# Reading a nanobody interface with transcription factor E

The target is transcription factor E from Cenarchaeum symbiosum, possibly a single domain of it.

Target sequence: MIDKYEDPFIRIAVMIGGDEYLKVARSLLKAEDATDEEIASSTGLRINMVRKVLYDLFGKSLISGVRVKDERKGWFVYRWRSRREEVESFIENQKKKIMGRLQQRLDYENSSEFYHCGNDDCQRITFEGALEEMFKCPSCGKVLNLKKNDKAKKAFGKKIDEIKKDLQQTF

Starting nanobody: QLQLVESGGGLVQAGGSMRLSCAASGSIDYYQHGWHRQAPGKQRELVAAIGDLEPTYDDSVKGRFTISRDNTKNTVYLQMNSLKVEDTAVYYCARDEFEDGKSYDYWGQGTQVTVSS

Modelled complex:
């Protein structure tokens, strides 16, 4: 059973590639940094699979690496580190941005009563706009009628509440 | 068993160019390969290395040598320009391996590069 309260870094890794990504991601969180060989030893995965996972995560900016010279081998190796705190902060900020956009839409829906002519090709207009046009659609000339938006307001409010709850549970 | 076969060596005049090839008997994806050289009376030294990230070069060859790879041909290359007499050596292709918790290298048989003045 995958731990659904697991660190967001691990959850994202699992979404990308499943079990191999889970193993590599958990190994990265156990240490401050690690080489591909250290991860291979810890996970039991073959070195080329570990590198495939690390490279993919690196290309997605989910991990970072510092290149160091391994004096015994004479080769440069990378010490890999999760960007765990940056991933958590990024997800939190995206949720806050979505919530803010939903709130702006809800505020707009609450700011006026809206009128519509019934033609799908025409836009809603505010009460003030409808009054200025003598309740005739400026696009098609048909009569403008009150268009209730209670369902839209309720949907926006529910989604905002879901995001607020999720932010409190995650962080 | 993995085999690494070098080719492309020979005699060249100073200032000239030469391209070495290292053909692997299997996939080179997600492995690190390097070119090493050993001049007479000297220890073998890493010249250049390539994996899936930025290549690495010894300071003595930076700007003159370029390491590259073609994963579809399972081949690693070393383009050597502005060759100097000091570049004369046997050039070896190697792959860094890790198996059963131990690190080791596979080596080719080497190819002679001779730079004449």
């Amino acid at each position: 059973m995958i731990d659904k309260y697991e660190d967001p870094f691990i959850r994202i890794a699992v979404m990308i590639g499943g079990d191999e990504y889970l193993k590599v991601a958990r190994s990265l969180l156990k240490a401050e940094d690690a080489t591909d060989e250290e991860i291979a030893s810890s996970t039991g995965l073959r070195i080329n699979m570990v590198r495939k996972v690390l490279y993919d995560l690196f290309g997605k900016s989910l991990i970072s690496g510092v290149r160091v010279k391994d004096e015994r081998k004479g080769w440069f190796v990378y010490r890999w580190r999760s960007r765990r705190e940056e991933v958590e902060s990024f997800i939190e900020n995206q949720k806050k941005k979505i919530m803010g956009r939903l709130q702006q839409r809800l505020d707009y829906e609450n700011s006026s009563e809206f009128y519509h002519c019934g033609n799908d090709d025409c836009q809603r207009i505010t009460f003030e706009g409808a009054l200025e046009e003598m309740f005739k659609c400026p696009s098609c000339g048909k009569v403008l009628n009150l268009k209730k938006n209670d369902k839209a307001k309720k949907a926006f409010g529910k989604k905002i509440d879901e995001i607020k709850k999720d932010l409190q549970q995650t962080f | 068993q993995l085999q690494l076969v070098e080719s492309g060596g020979g005699l060249v005049q100073a200032g000239g160019s030469m391209r070495l090839s290292c053909a692997a008997s299997g996939s080179i994806d997600y492995y690190q390969h390097g070119w090493h050289r050993q001049a007479p009376g000297k220890q073998r030294e890493l010249v250049a290395a390539i994996g899936d990230l930025e290549p690495t070069y010894d300071d003595s060859v930076k700007g003159r040598f370029t390491i590259s790879r073609d994963n579809t041909k399972n081949t690693v290359y070393l383009q050597m320009n502005s060759l100097k007499v000091e570049d004369t050596a046997v050039y070896y292709c190697a792959r860094d391996e890790f198996e059963d918790g131990k690190s080791y290298d596979y080596w080719g048989q080497g190819t002679q590069v001779t730079v004449s003045s």

The site on the target spans a helical face, including Glu37, Asn48, Arg51 and Tyr55, and a loop and strands carrying Lys73, Trp75 and Tyr78. Numbering is sequential along each chain, with no antibody scheme. Mutations are always in the binder, and the partners they contact are the target's. All structures and binding effects are computed rather than measured, and may be mistaken.

## Step 1

What happens with proline in place of Gln32, valine in place of Phe98 and proline in place of Ser103?

Prediction: A large predicted loss. Originally, Gln32 in CDR1 rests against the target's Trp75, while Phe98 and Ser103 in CDR3 both engage Glu37. The variant cannot be placed reliably, and no single mutation can be blamed.

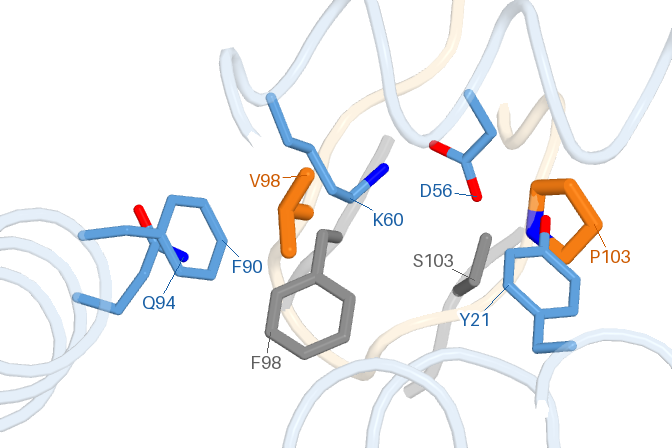
Valine 98 and proline 103 (orange), with the old side chains overlaid (gray), near target Tyr21, Asp56 and Lys60 (blue). Dashes in these pictures mark polar contacts in a single prediction; the text goes by what most predictions agree on, which may be fewer bonds.

## Step 2

What does leucine in place of Asp105 do in CDR3?

Prediction: Predicted affinity rises slightly, and this becomes the working design. Aspartate only grazes the target's Trp75, whereas leucine packs against it, plausibly a better match for an aromatic ring. The binder's Asp96 also gains a salt bridge to Arg51.

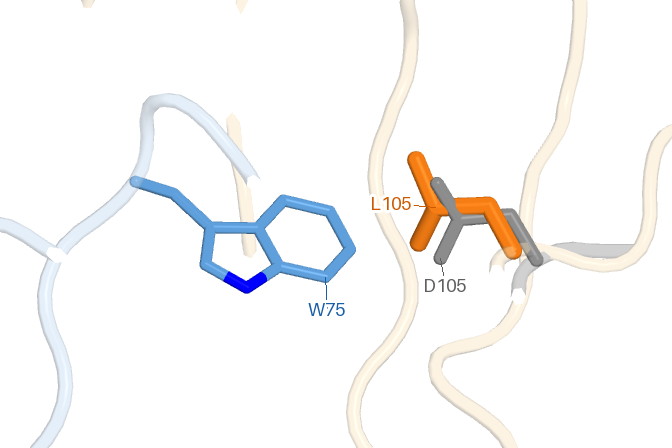
Leucine in place of Asp105, with target Trp75.

## Step 3

How about aspartate in place of both Tyr30 and Gln32, with leucine in place of Thr56?

Prediction: This scores far below the working design. Tyr30 in CDR1 normally lies across the target's Asn48, Arg51, Lys52 and Tyr55, and Thr56 in CDR2 meets Phe76. Removing the ring may be costly, but no dependable model of the new contacts emerges.

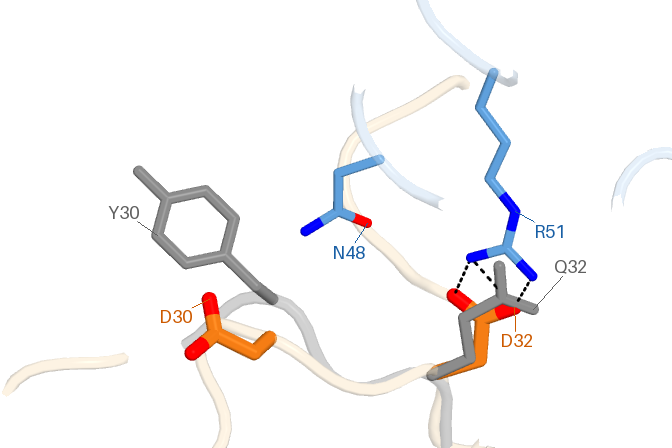
Aspartates 30 and 32, old binder overlaid, with target Asn48 and Arg51.

## Step 4

What does proline in place of Ser103 do alone?

Prediction: Predicted affinity holds about level, and serine stays. Hydrogen bonds to the target's Glu37 and Lys73 vanish, but the binder's Gln32, His36 and Leu46 gain contacts that may compensate.

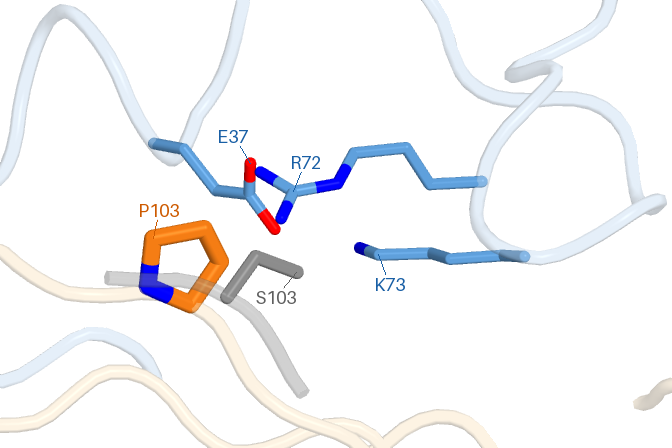
Proline in place of Ser103, with target Glu37, Arg72 and Lys73.

## Step 5

And proline in place of Gln32 alone?

Prediction: Predicted affinity falls sharply. Proline sits against the target's Arg51 and Trp75, which glutamine only brushes, so contacts do not explain the drop. Its rigid ring may distort CDR1, which could also account for step 1.

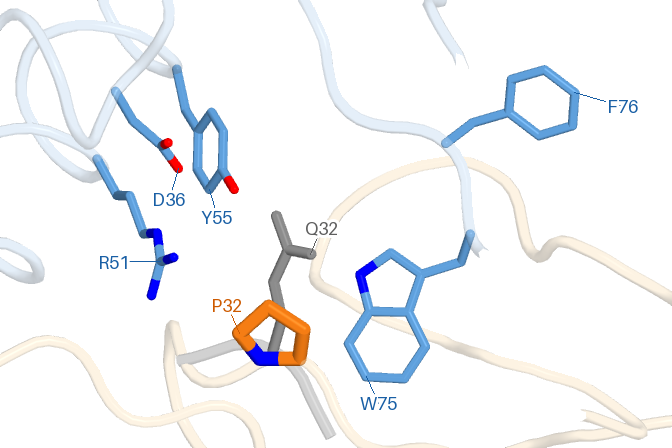
Proline in place of Gln32, with target Arg51 and Trp75.

## Step 6

Does aspartate in place of Glu99 matter?

Prediction: The predicted effect is roughly neutral, so glutamate remains. This CDR3 side chain keeps its charge, and at neither length does it steadily touch the target.

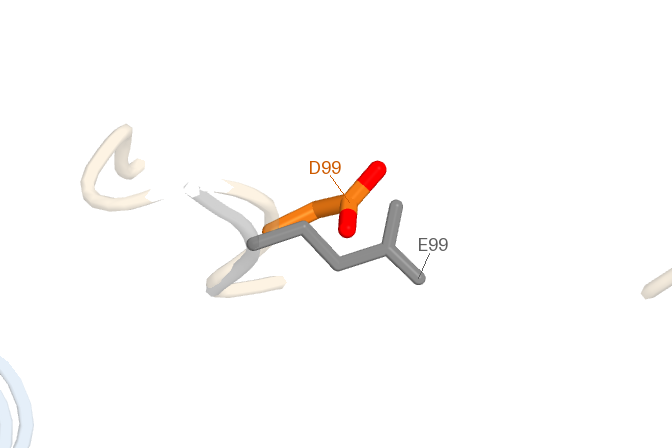
Aspartate in place of Glu99, with no target residue near enough to draw.

## Step 7

What follows from glutamate in place of Tyr30?

Prediction: Predicted affinity is lower. Glutamate hydrogen-bonds to the target's Asn48 but gives up the packing against Arg51, Lys52 and Tyr55, and the backbone hydrogen bond to Arg51. A broad ring probably covers this helix better than a flexible acid.

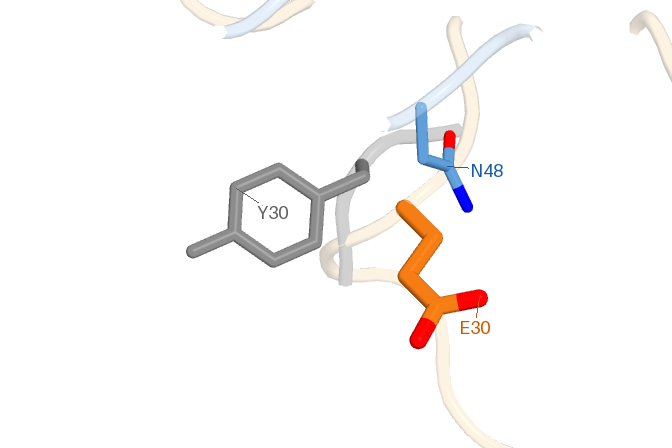
Glutamate in place of Tyr30, old binder overlaid, with target Asn48.

## Step 8

What if CDR3 takes valine in place of Phe98, proline in place of Ser103 and isoleucine in place of Tyr104?

Prediction: A large predicted gain, and all three enter the working design. Valine keeps contact with the target's Glu37 and Ala40 but leaves Ile47, which the binder's Tyr31 now reaches. Proline leans on Glu37, isoleucine skims Arg72, and the binder's Gln32 gains hydrogen bonds to Arg51 and Trp75.

A slimmer CDR3 may let CDR1 settle closer. Proline alone changes little in step 4, so valine, isoleucine or the combination could be responsible.

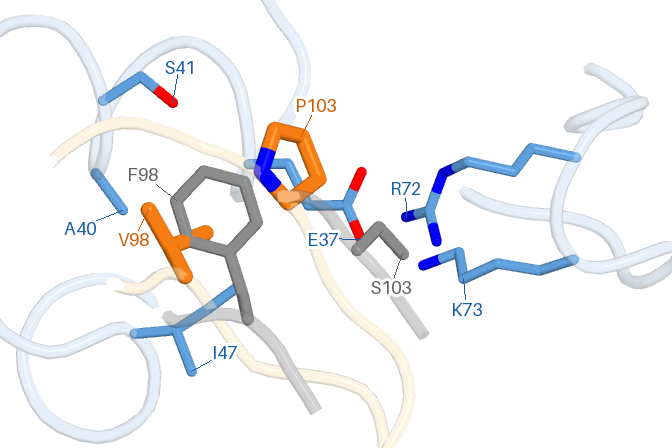
Valine 98 and proline 103, with target Glu37, Ala40, Ile47 and Lys73.

## Step 9

What comes of tryptophan in place of Asp96?

Prediction: The predicted effect is strongly negative. Although close to the target's acidic Glu37, this CDR3 aspartate forms salt bridges with Arg51 and Lys73. Tryptophan removes the charge and adds bulk, and either might explain why no trustworthy binding arrangement appears.

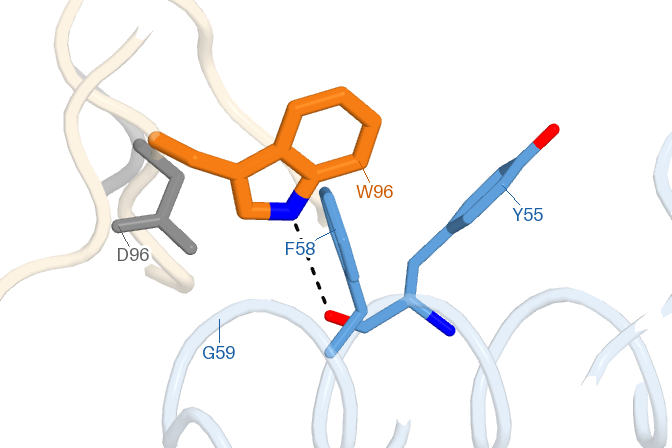
Tryptophan in place of Asp96, old binder overlaid, with target Tyr55, Phe58 and Gly59.

## Step 10

How does threonine in place of Tyr31 fare?

Prediction: A slight predicted loss. Tyrosine in CDR1 lies against the target's Ile47 and Asn48, while the shorter threonine scarcely reaches Asn48 and Arg51. CDR2 also sheds some packing, which may contribute.

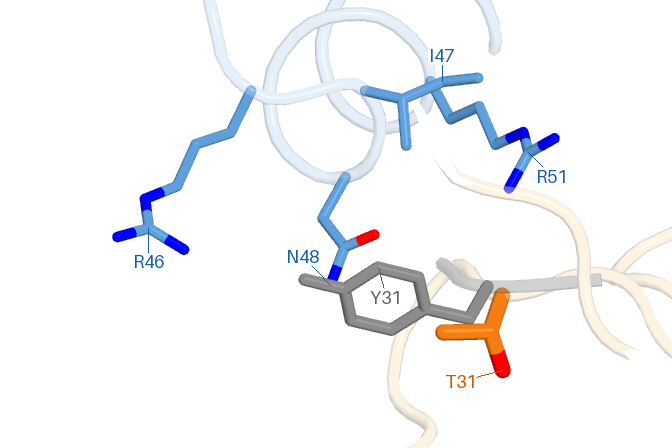
Threonine in place of Tyr31, with target Ile47, Asn48 and Arg51.

## Step 11

What about tyrosine in place of Glu54, glutamine in place of Gly101 and tyrosine in place of Pro103?

Prediction: The variant scores below the working design. Tyr54 in CDR2 hardly touches the target's Tyr78, Gln101 adds contact with Ser41, and Tyr103 hydrogen-bonds to Lys73. The binder's Tyr30 loses its backbone bond to Arg51, but the contacts offer no clear cause.

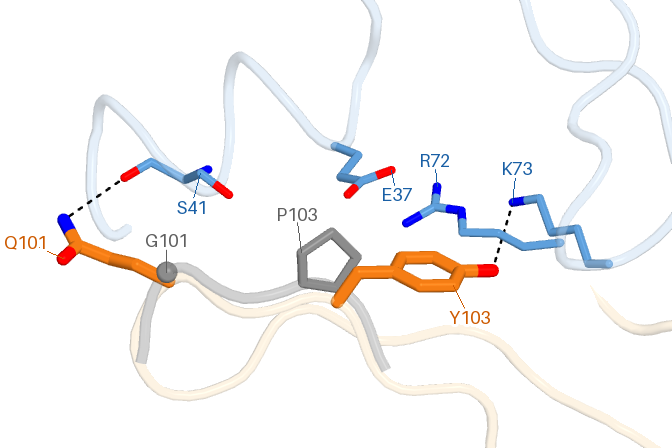
Tyrosine 103 and glutamine 101, with target Glu37, Ser41, Arg72 and Lys73.

## Step 12

What changes with serine in place of Thr56?

Prediction: Predicted affinity hardly moves, and threonine stays. Serine trades contacts with the target's Trp75 and Phe76 for a hydrogen bond to Arg67, apparently an even exchange.

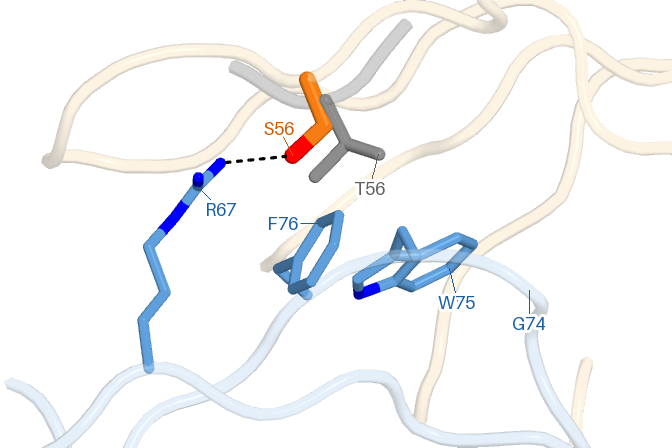
Serine in place of Thr56, with target Arg67, Trp75 and Phe76.

## Step 13

And glutamate in place of Asp52, also in CDR2?

Prediction: The two score about alike, so aspartate remains. Both acids rest against the target's Tyr55, suggesting that either length fits.

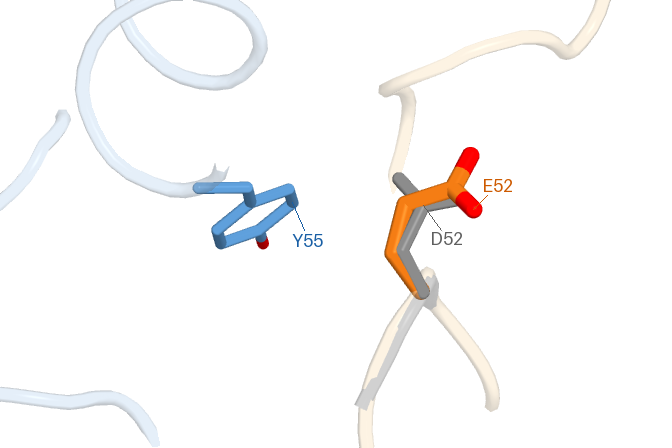
Glutamate in place of Asp52, with target Tyr55.

## Step 14

What does aspartate in place of Gln32 do by itself?

Prediction: Predicted affinity is slightly higher, and the working design takes the mutation. Hydrogen bonds to the target's Arg51 and Trp75 give way to a salt bridge with Arg51, while packing against both persists. Repulsion from the target's nearby Asp36 may limit the benefit.

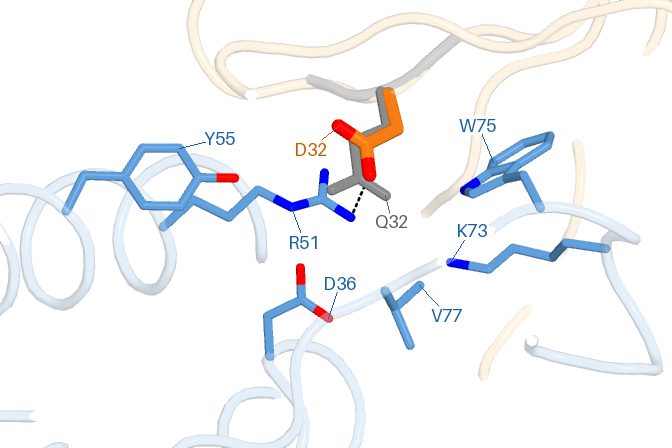
Aspartate in place of Gln32, with target Asp36, Arg51 and Trp75.

## Step 15

What results from isoleucine in place of Leu53, phenylalanine in place of Thr56 and lysine in place of Leu105?

Prediction: Predicted affinity falls steeply. Isoleucine in CDR2 keeps the target's Tyr78 and gains Val77 but loses Tyr55 and Trp80. Phenylalanine forfeits hydrogen bonds to Arg67 and the Phe76 backbone, and lysine loses contact with Lys73, perhaps through charge repulsion. Their separate costs are unknown.

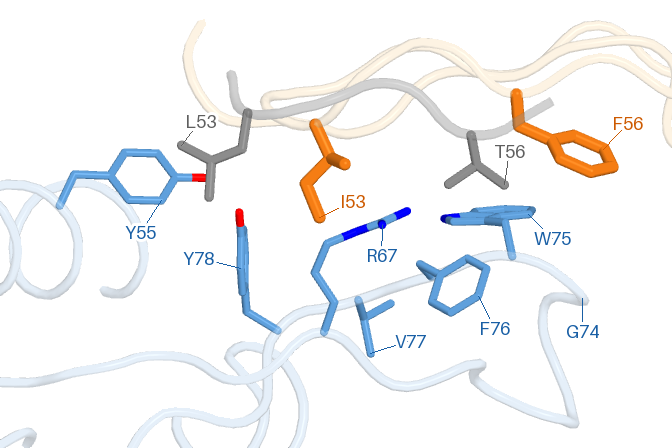
Isoleucine 53 and phenylalanine 56, with target Tyr55, Arg67, Trp75 and Tyr78.

## What the target wants

The best design overall comes from step 14 and scores far above the start. It carries Asp32, Val98, Pro103, Ile104 and Leu105.

Final sequence: QLQLVESGGGLVQAGGSMRLSCAASGSIDYYDHGWHRQAPGKQRELVAAIGDLEPTYDDSVKGRFTISRDNTKNTVYLQMNSLKVEDTAVYYCARDEVEDGKPILYWGQGTQVTVSS

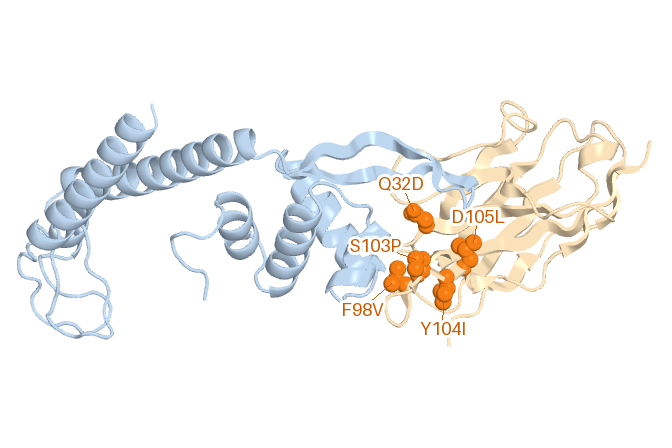
The final complex, target pale blue and binder pale orange, with mutated side chains as orange spheres.

The predictions favor aromatic rings at binder positions 30 and 31 against the helical face, and aspartates at 32 and 96 to meet the target's Arg51, with 96 also reaching Lys73. In CDR2 they support leucine at 53 among the target's aromatics and a small hydroxyl side chain at 56. In CDR3 they favor Val98, Pro103 and Ile104 as a set, and mildly prefer leucine at 105.

They argue against proline at 32, glutamate at 30, tryptophan at 96, and the combination of Ile53, Phe56 and Lys105.